Interviewer: A phenylalanine sits in a loop beside a helical face of our target, a YokE-like PH domain-containing protein from Arcobacteraceae.

The target sequence is: MKRTAFEKDSNSPLAELFLTVRDYVKICIGNNVIEKQNENTTTFFTKDGGYCYIKAYDEYIHIGWLRGKHLKDKYSLLSGTAKTIRGQKIVCFDKTTRETIRYYVEQTVMFLIEYNELKKIRNHIKNKIQLSL

The starting nanobody is: QVQLVESGGGLVQAGGSLRLSCAASGFTVSSRKVGWYRQAPGKQRELVAAIFVNGIAYYADFVEGRFTISRGNAKNTVYLQMNSLSVEDTAVYYCATEEQPRGGTQETYWGQGTQVTVSS

The predicted pose of the binder on its target:
């Protein structure tokens, strides 16, 4: 049986911080959060789309914001050059850190709302074009 | 088997206090986040407070400093001290925790709930 990334991270030297950050991310997303755990990642979704993954490293917890390129980064904490994903490093669970996590969750909510509304509009226009033919 | 049993609800006058208890079995209350939720008639269930693995507490904004979540590790119990209660706090209160998955689907375990009724 292959070990999940969650099993590895929850038994790492930063397990307490990892579990606390994981639980806080889920609270921020809300009751409809879906957590997927596989060999490589612990990732959080709703039915509206993906939010982030988390991972424990030697000296910090990494939050990979799946929509990071599209988020307003008012705290200037997001880094990386990937196509859409941006990283945030977590070294402690203080009030300031909690505010930043909540902020990036809220930015992801706003992005997903807009993204899905635009998708519905495009599908409606596409269906009207088909019916006109 | 994970079980959660709430107690301590009842009828109280506005401005009064209640202390809710969530007795846990099948896990140690310090090993996972435990949360208190409430559901008023016709409303969706909402988070009231949670205590994290590291012992830090989280409170929903509407709590406004009136409630305190804590845990008694010797009794394997999580408490919600509720002060300055108002009619708007009337609801069924539930405690909940999540099972730590081992390659499986994550599950939330709920208690059966305890009724809190605040009279004016």
């Amino acid at each position: 049986m292959k070990r999940t990334a969650f099993e590895k991270d929850s038994n790492s030297p930063l397990a307490e911080l990892f579990l606390t950050v994981r639980d806080y991310v889920k609270i921020c997303i809300g009751n409809n959060v879906i957590e997927k755990q596989n060999e490589n990642t612990t990732t959080f979704f709703t039915k509206d789309g993906g939010y982030c993954y988390i991972k424990a490293y030697d000296e910090y917890i990494h939050i990979g914001w799946l929509r990071g390129k599209h988020l307003k980064d008012k705290y200037s904490l997001l880094s990386g050059t990937a196509k859409t994903i941006r990283g945030q490093k977590i070294v402690c669970f203080d009030k300031t850190t909690r505010e930043t996590i909540r902020y990036y969750v809220e930015q992801t909510v706003m992005f997903l709302i807009e993204y899905n509304e635009l998708k519905k509009i495009r599908n409606h226009i596409k269906n009207k074009i088909q019916l006109s033919l | 088997q994970v079980q959660l049993v709430e107690s301590g609800g009842g009828l109280v006058q506005a401005g009064g206090s209640l202390r809710l208890s969530c007795a846990a079995s099948g896990f140690t209350v310090s090993s996972r986040k435990v949360g208190w939720y409430r559901q008023a008639p016709g409303k969706q269930r909402e988070l009231v407070a949670a205590i994290f693995v590291n012992g830090i507490a989280y409170y929903a904004d509407f709590v406004e400093g009136r409630f305190t979540i804590s845990r008694g590790n010797a009794k394997n119990t999580v408490y919600l001290q509720m002060n300055s209660l108002s009619v708007e706090d009337t609801a069924v209160y539930y405690c909940a925790t999540e099972e730590q998955p081992r390659g499986g689907t994550q599950e939330t375990y709920w208690g059966q709930g305890t009724q809190v009724t605040v009279s004016s």

How is each variant judged?

Designer: Against the baseline, meaning the best design so far. Every structure and every effect on binding here is computed, not measured. Residues are numbered sequentially along each chain, without an antibody numbering scheme, and all mutations are in the binder.

Interviewer: In short, what is the expected effect of p.Glu98Gly on binding?

Designer: It is expected to diminish binding greatly. Glu98, in CDR3, forms salt bridges with target Arg22 and Lys26, which lie a helical turn apart. Glycine has no side chain to pair with them, and the variant has no reliable pose. The bridges seem to outweigh any repulsion from nearby target Asp23.

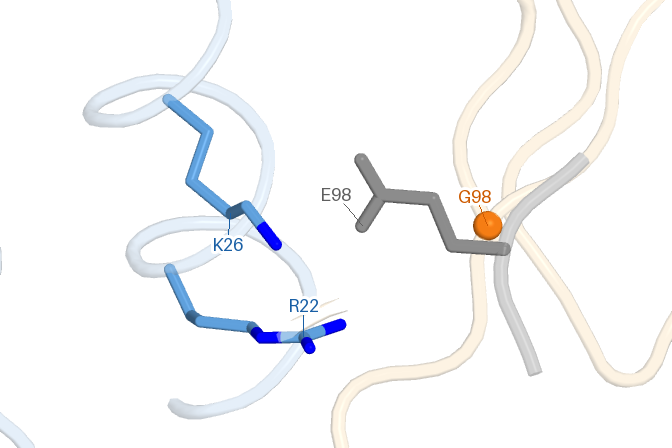
The p.Glu98Gly variant laid onto the baseline pose near target Arg22 and Lys26, with the old side chain gray, the new residue orange and target residues blue. Only one of the repeated predictions is pictured each time, with dashes for its possible hydrogen bonds; only those that persist from model to model count as bonds in the text.

Interviewer: If we swap in p.Pro101Ser, does the binder hold on any differently?

Designer: Yes, it is predicted to lose much of its hold. Pro101 in CDR3 has no consistent target contact in this baseline, yet with serine the binder's placement becomes uncertain. The contacts don't explain the loss.

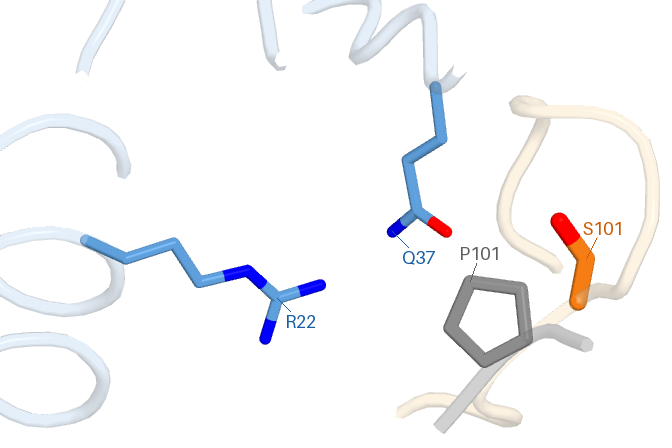
The p.Pro101Ser mutation with target Arg22 and Gln37.

Interviewer: Does p.Phe52Val leave affinity intact?

Designer: No, predicted affinity drops sharply. The Phe52 ring in CDR2 rests against target Thr20, Asp23, Tyr24 and Ile27 on the helix, and against that loop phenylalanine, Phe93. Valine is probably too short to span this patch, and no convincing complex emerges.

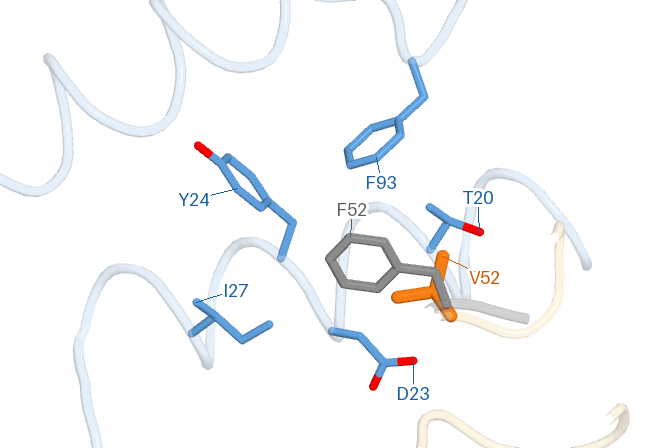
The p.Phe52Val variant laid onto the baseline pose, with target Thr20, Asp23, Tyr24, Ile27 and Phe93.

Interviewer: How would you class p.Asn54His: stronger binder, weaker binder or no change?

Designer: A much weaker binder, as modelled. Asn54 in CDR2 lies against target Glu16 and Thr20. With histidine the binder finds no clear position, perhaps because the ring fits poorly where a small amide sits.

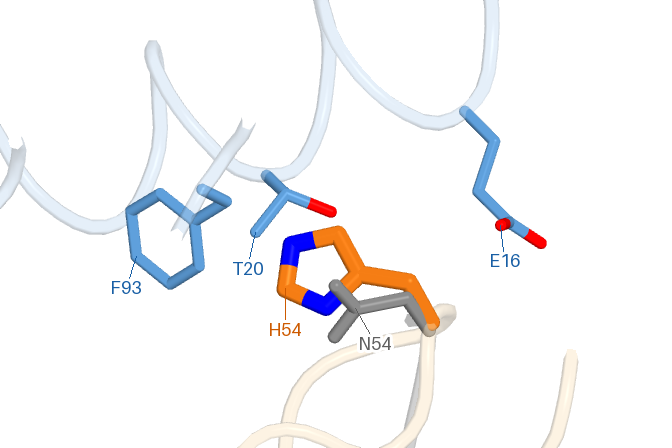
The p.Asn54His variant overlaid on the baseline pose, with target Glu16, Thr20 and Phe93.

Interviewer: Could p.Gln106Lys cost the binder some grip?

Designer: Yes, the predicted grip loosens a great deal. Gln106 in CDR3 hydrogen-bonds to target Lys26. A lysine cannot accept that bond and would bring one positive charge up to another, which may be why the variant has no dependable pose.

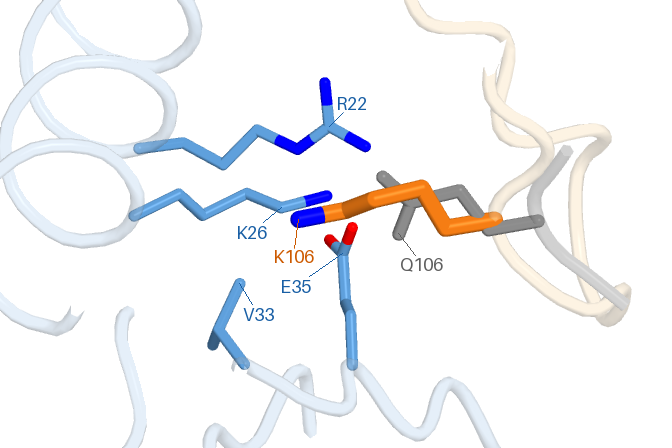
The p.Gln106Lys variant laid onto the baseline pose, with target Arg22, Lys26, Val33 and Glu35.

Interviewer: And p.Tyr58Leu, good or bad for binding?

Designer: Bad; computed binding falls steeply. Tyr58 in CDR2 leans on target Tyr24 and Ile27. Leucine is hydrophobic but lacks the flat ring and its hydroxyl, and the docking becomes uncertain. Hydrophobicity alone appears insufficient here.

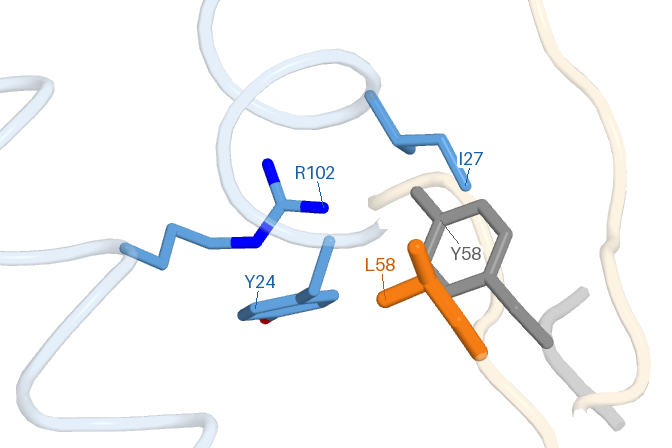
The p.Tyr58Leu mutation with target Tyr24, Ile27 and Arg102.

Interviewer: What effect should we expect from p.Asn54Pro?

Designer: Binding is expected to diminish severely. The asparagine's fit against target Glu16 and Thr20 gives way to an unresolved pose. Proline removes the side-chain amide and constrains the backbone, and either could disturb this part of CDR2.

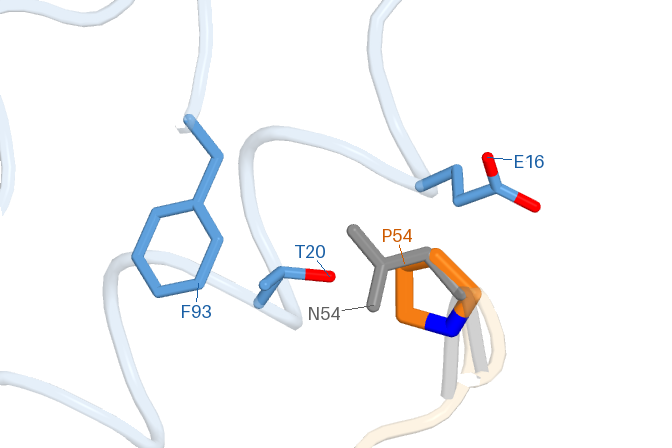
The p.Asn54Pro variant overlaid on the baseline pose, with target Glu16, Thr20 and Phe93.

Interviewer: Does the binder hold on differently with p.Lys33Met?

Designer: Yes, it is predicted to hold on far better, and this variant becomes the baseline. Lys33 in CDR1 lies against target Asp23 without forming a salt bridge. Methionine keeps that contact and also reaches target Ile27, so an uncharged, flexible chain seems to suit this partly hydrophobic spot. The gain comes despite a lost salt bridge between binder Asp61 and target Arg102.

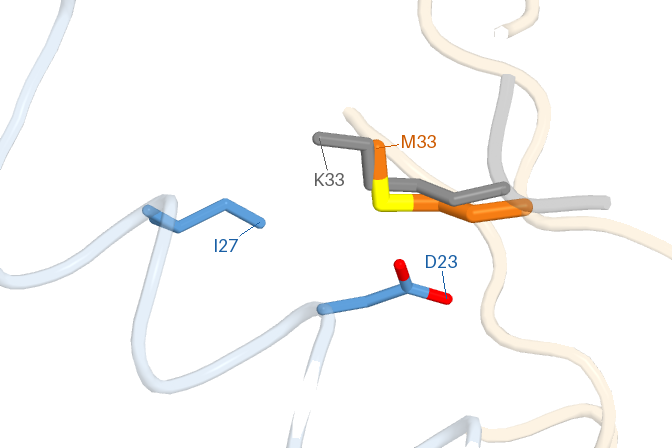
The p.Lys33Met mutation with target Asp23 and Ile27.

Interviewer: Is affinity preserved with p.Arg102Ile, in the binder's CDR3?

Designer: No, modelled affinity drops a long way. The binder's Arg102 forms a salt bridge with target Glu7, whereas isoleucine only grazes that residue. Losing the charge pair is the likely cost.

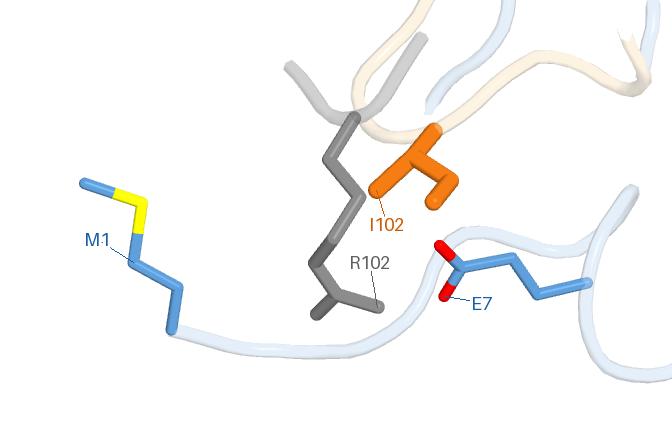
The p.Arg102Ile mutation with target Met1 and Glu7.

Interviewer: Where does p.Val53Thr fall: stronger, weaker or unchanged?

Designer: Far weaker, by prediction. Val53 in CDR2 nestles against target Leu19. Threonine is similar in size but trades a methyl for a hydroxyl, and it merely brushes target Glu16 and Thr20. Binder Asn54 also loses its contact with target Thr20. The leucine apparently needs a nonpolar partner.

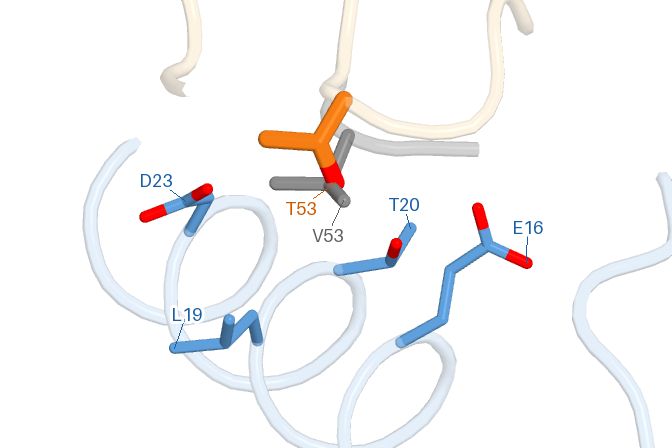
The p.Val53Thr mutation with target Glu16, Leu19, Thr20 and Asp23.

Interviewer: Might p.Asn54Tyr cost any grip?

Designer: Yes, the computed grip loosens drastically. Where asparagine fits against target Glu16 and Thr20, tyrosine leaves the binder without a trustworthy placement. Histidine, proline and tyrosine all fare badly, which suggests that this position suits a compact polar residue without a ring.

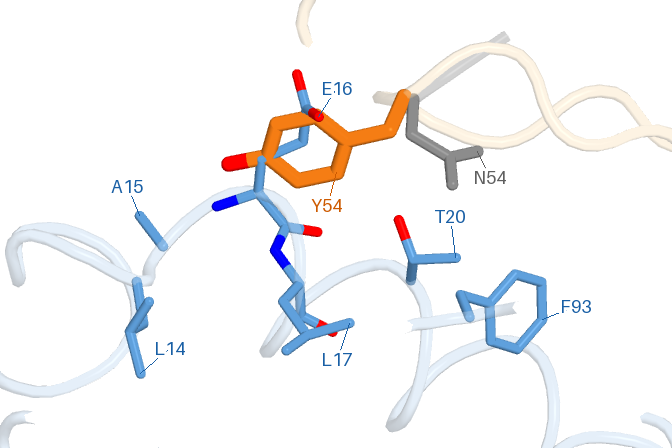
The p.Asn54Tyr variant laid onto the baseline pose, with target residues including Glu16, Thr20 and Phe93.

Interviewer: Is p.Ile56Asp a good or bad move for binding?

Designer: Good; predicted affinity rises, and Asp56 joins Met33 in the baseline. This CDR2 position touches target Phe93 with either side chain. The new contacts are elsewhere: a backbone hydrogen bond from binder Ala57 to target Arg98, and a hydrogen bond from binder Gln106 to target Glu35. A small polar residue may let the loop settle closer to that arginine.

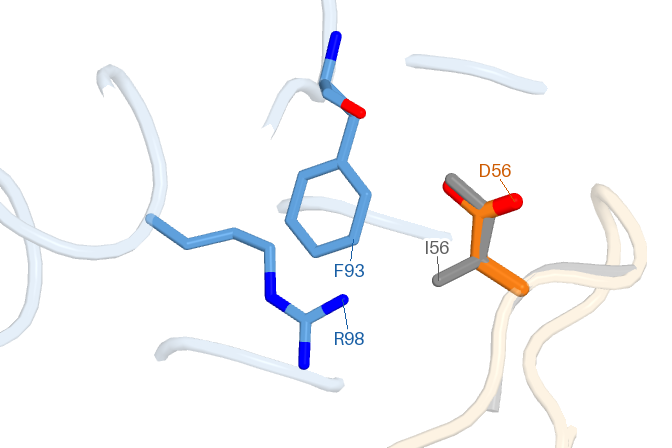
The p.Ile56Asp mutation with target Phe93 and Arg98.

Interviewer: Briefly, what is p.Pro101His expected to do?

Designer: It is expected to enhance binding, so it is carried forward too. In the baseline it replaces, Pro101 sits against target Phe6 and Gln37. Histidine makes no lasting contact itself, but binder Gln100 gains a hydrogen bond to target Gln37, while binder Gln106 loses its bond to target Glu35. The benefit may come indirectly, through the shape of CDR3. Serine does poorly here in the starting design, so simply removing proline is an unlikely explanation.

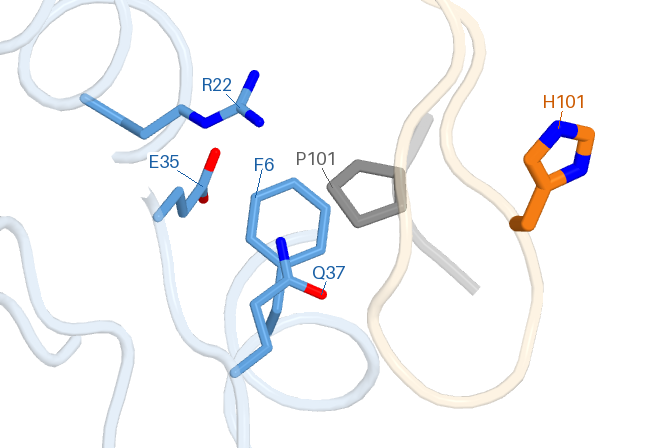
The p.Pro101His mutation with target Phe6, Arg22, Glu35 and Gln37.

Interviewer: With p.Glu98Tyr swapped in, does the hold change?

Designer: Yes, much of the predicted hold is lost. Glu98 still bridges to target Arg22 and Lys26, now with target Glu35 as the nearby like charge. Tyrosine, like glycine, gives no settled pose, which points to the missing negative charge more than to size.

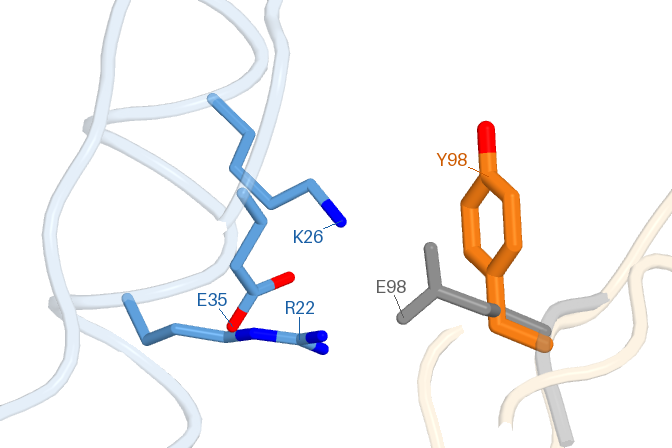
The p.Glu98Tyr variant overlaid on the baseline pose, with target Arg22, Lys26 and Glu35.

Interviewer: Does affinity stay intact with p.Tyr58Lys?

Designer: No, computed affinity plunges. Tyr58 covers target Ile27 in this baseline, and with lysine the complex is poorly defined. Since neither leucine nor lysine can stand in, the aromatic ring probably matters, though neither variant separates it from the hydroxyl.

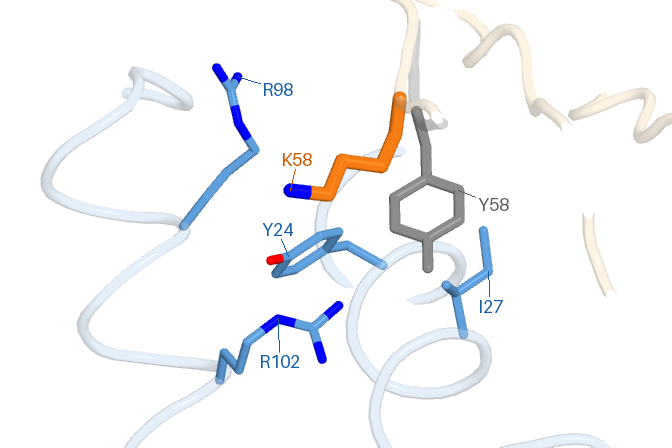
The p.Tyr58Lys mutation with target Tyr24, Ile27, Arg98 and Arg102.

Interviewer: Stronger, weaker or no change for p.Asp56Ser?

Designer: Essentially no predicted change, and the baseline keeps aspartate. Asp56 rests on target Phe93, while serine only skims target Phe93 and Arg98. That suggests the advantage over isoleucine lies in being small and polar, with no need for a negative charge.

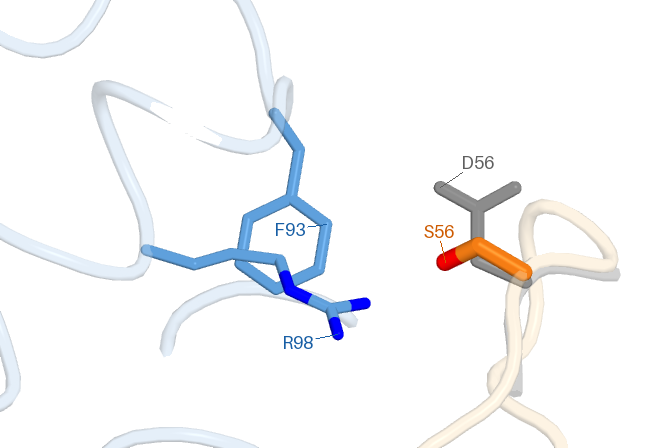
The p.Asp56Ser mutation with target Phe93 and Arg98.

Interviewer: Could p.Ala57Ser cost some grip on the target?

Designer: No, the modelled grip stays about as before, and alanine is retained. Both residues hydrogen-bond to target Arg98 through the CDR2 backbone, so the added hydroxyl presumably has little to contribute.

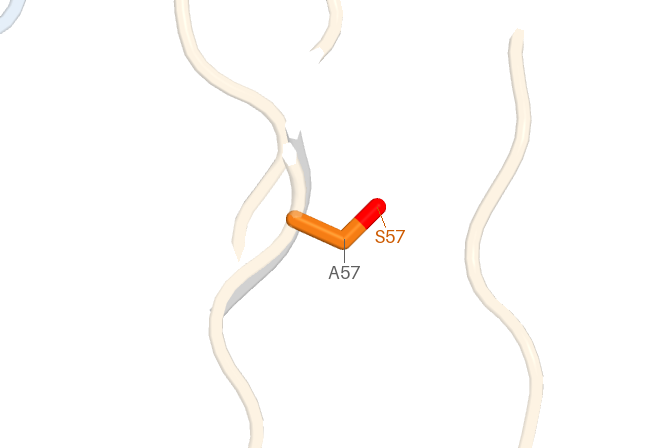
A close-up of the p.Ala57Ser mutation, with no target residue near enough to be drawn.

Interviewer: What about p.Gly104Arg, good or bad for binding?

Designer: Bad; predicted binding drops, so glycine stays. Gly104 in CDR3 lightly touches target Thr4 and Gln37, and arginine makes only glancing contact with target Glu35 and Gln37. Meanwhile binder Gln100 loses both its packing against target Phe6 and its hydrogen bond to target Gln37. The long side chain may shift the loop without gaining a salt bridge in return.

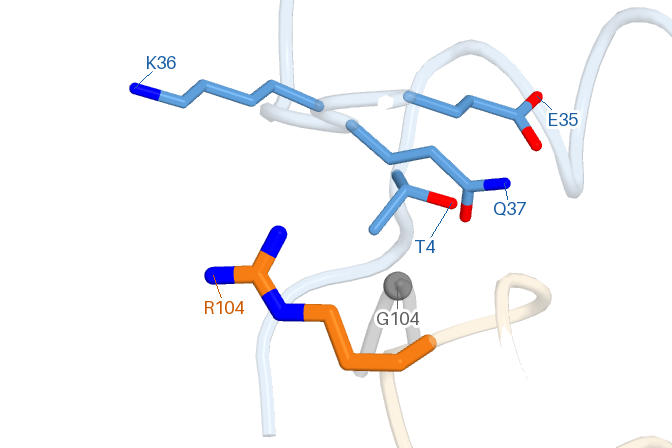
The p.Gly104Arg mutation with target Thr4, Glu35, Lys36 and Gln37.

Interviewer: Which design comes out best overall?

Designer: The one carrying p.Lys33Met, p.Ile56Asp and p.Pro101His. It is predicted to bind far better than the starting nanobody, and its interface is modelled with confidence.

Its sequence is: QVQLVESGGGLVQAGGSLRLSCAASGFTVSSRMVGWYRQAPGKQRELVAAIFVNGDAYYADFVEGRFTISRGNAKNTVYLQMNSLSVEDTAVYYCATEEQHRGGTQETYWGQGTQVTVSS

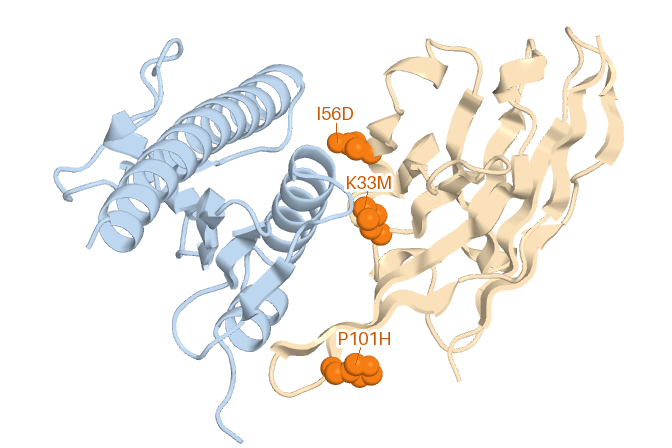
The whole final complex, with the target pale blue, the binder pale orange, and the binder's Met33, Asp56 and His101 side chains as orange spheres.

Interviewer: So what does this target want from a binder?

Designer: The predictions favor nonpolar cover along its helix, with a charge pair alongside. Target Ile27 is the hub, met by binder Met33, Phe52, Tyr58 and framework Leu47. That means aromatic side chains at binder positions 52 and 58, methionine over lysine at 33, and nonpolar Val53 against target Leu19. Binder position 98 should be acidic, to meet target Arg22 and Lys26.

Around that core, they favor a binder with asparagine at 54 and a small polar residue at 56. Position 57 bonds through its backbone and takes alanine or serine. In CDR3, they favor histidine at 101 and glycine at 104, with Gln100 reaching target Phe6 and Gln37. Binder Arg102 and Gln106 also look worth keeping, although neither is among the final design's steady contacts.

What they disfavor in the binder is removing the charge at 98 or 102, replacing the aromatics, making 53 polar, putting a ring at 54, or introducing a long, positively charged side chain at 104 or 106.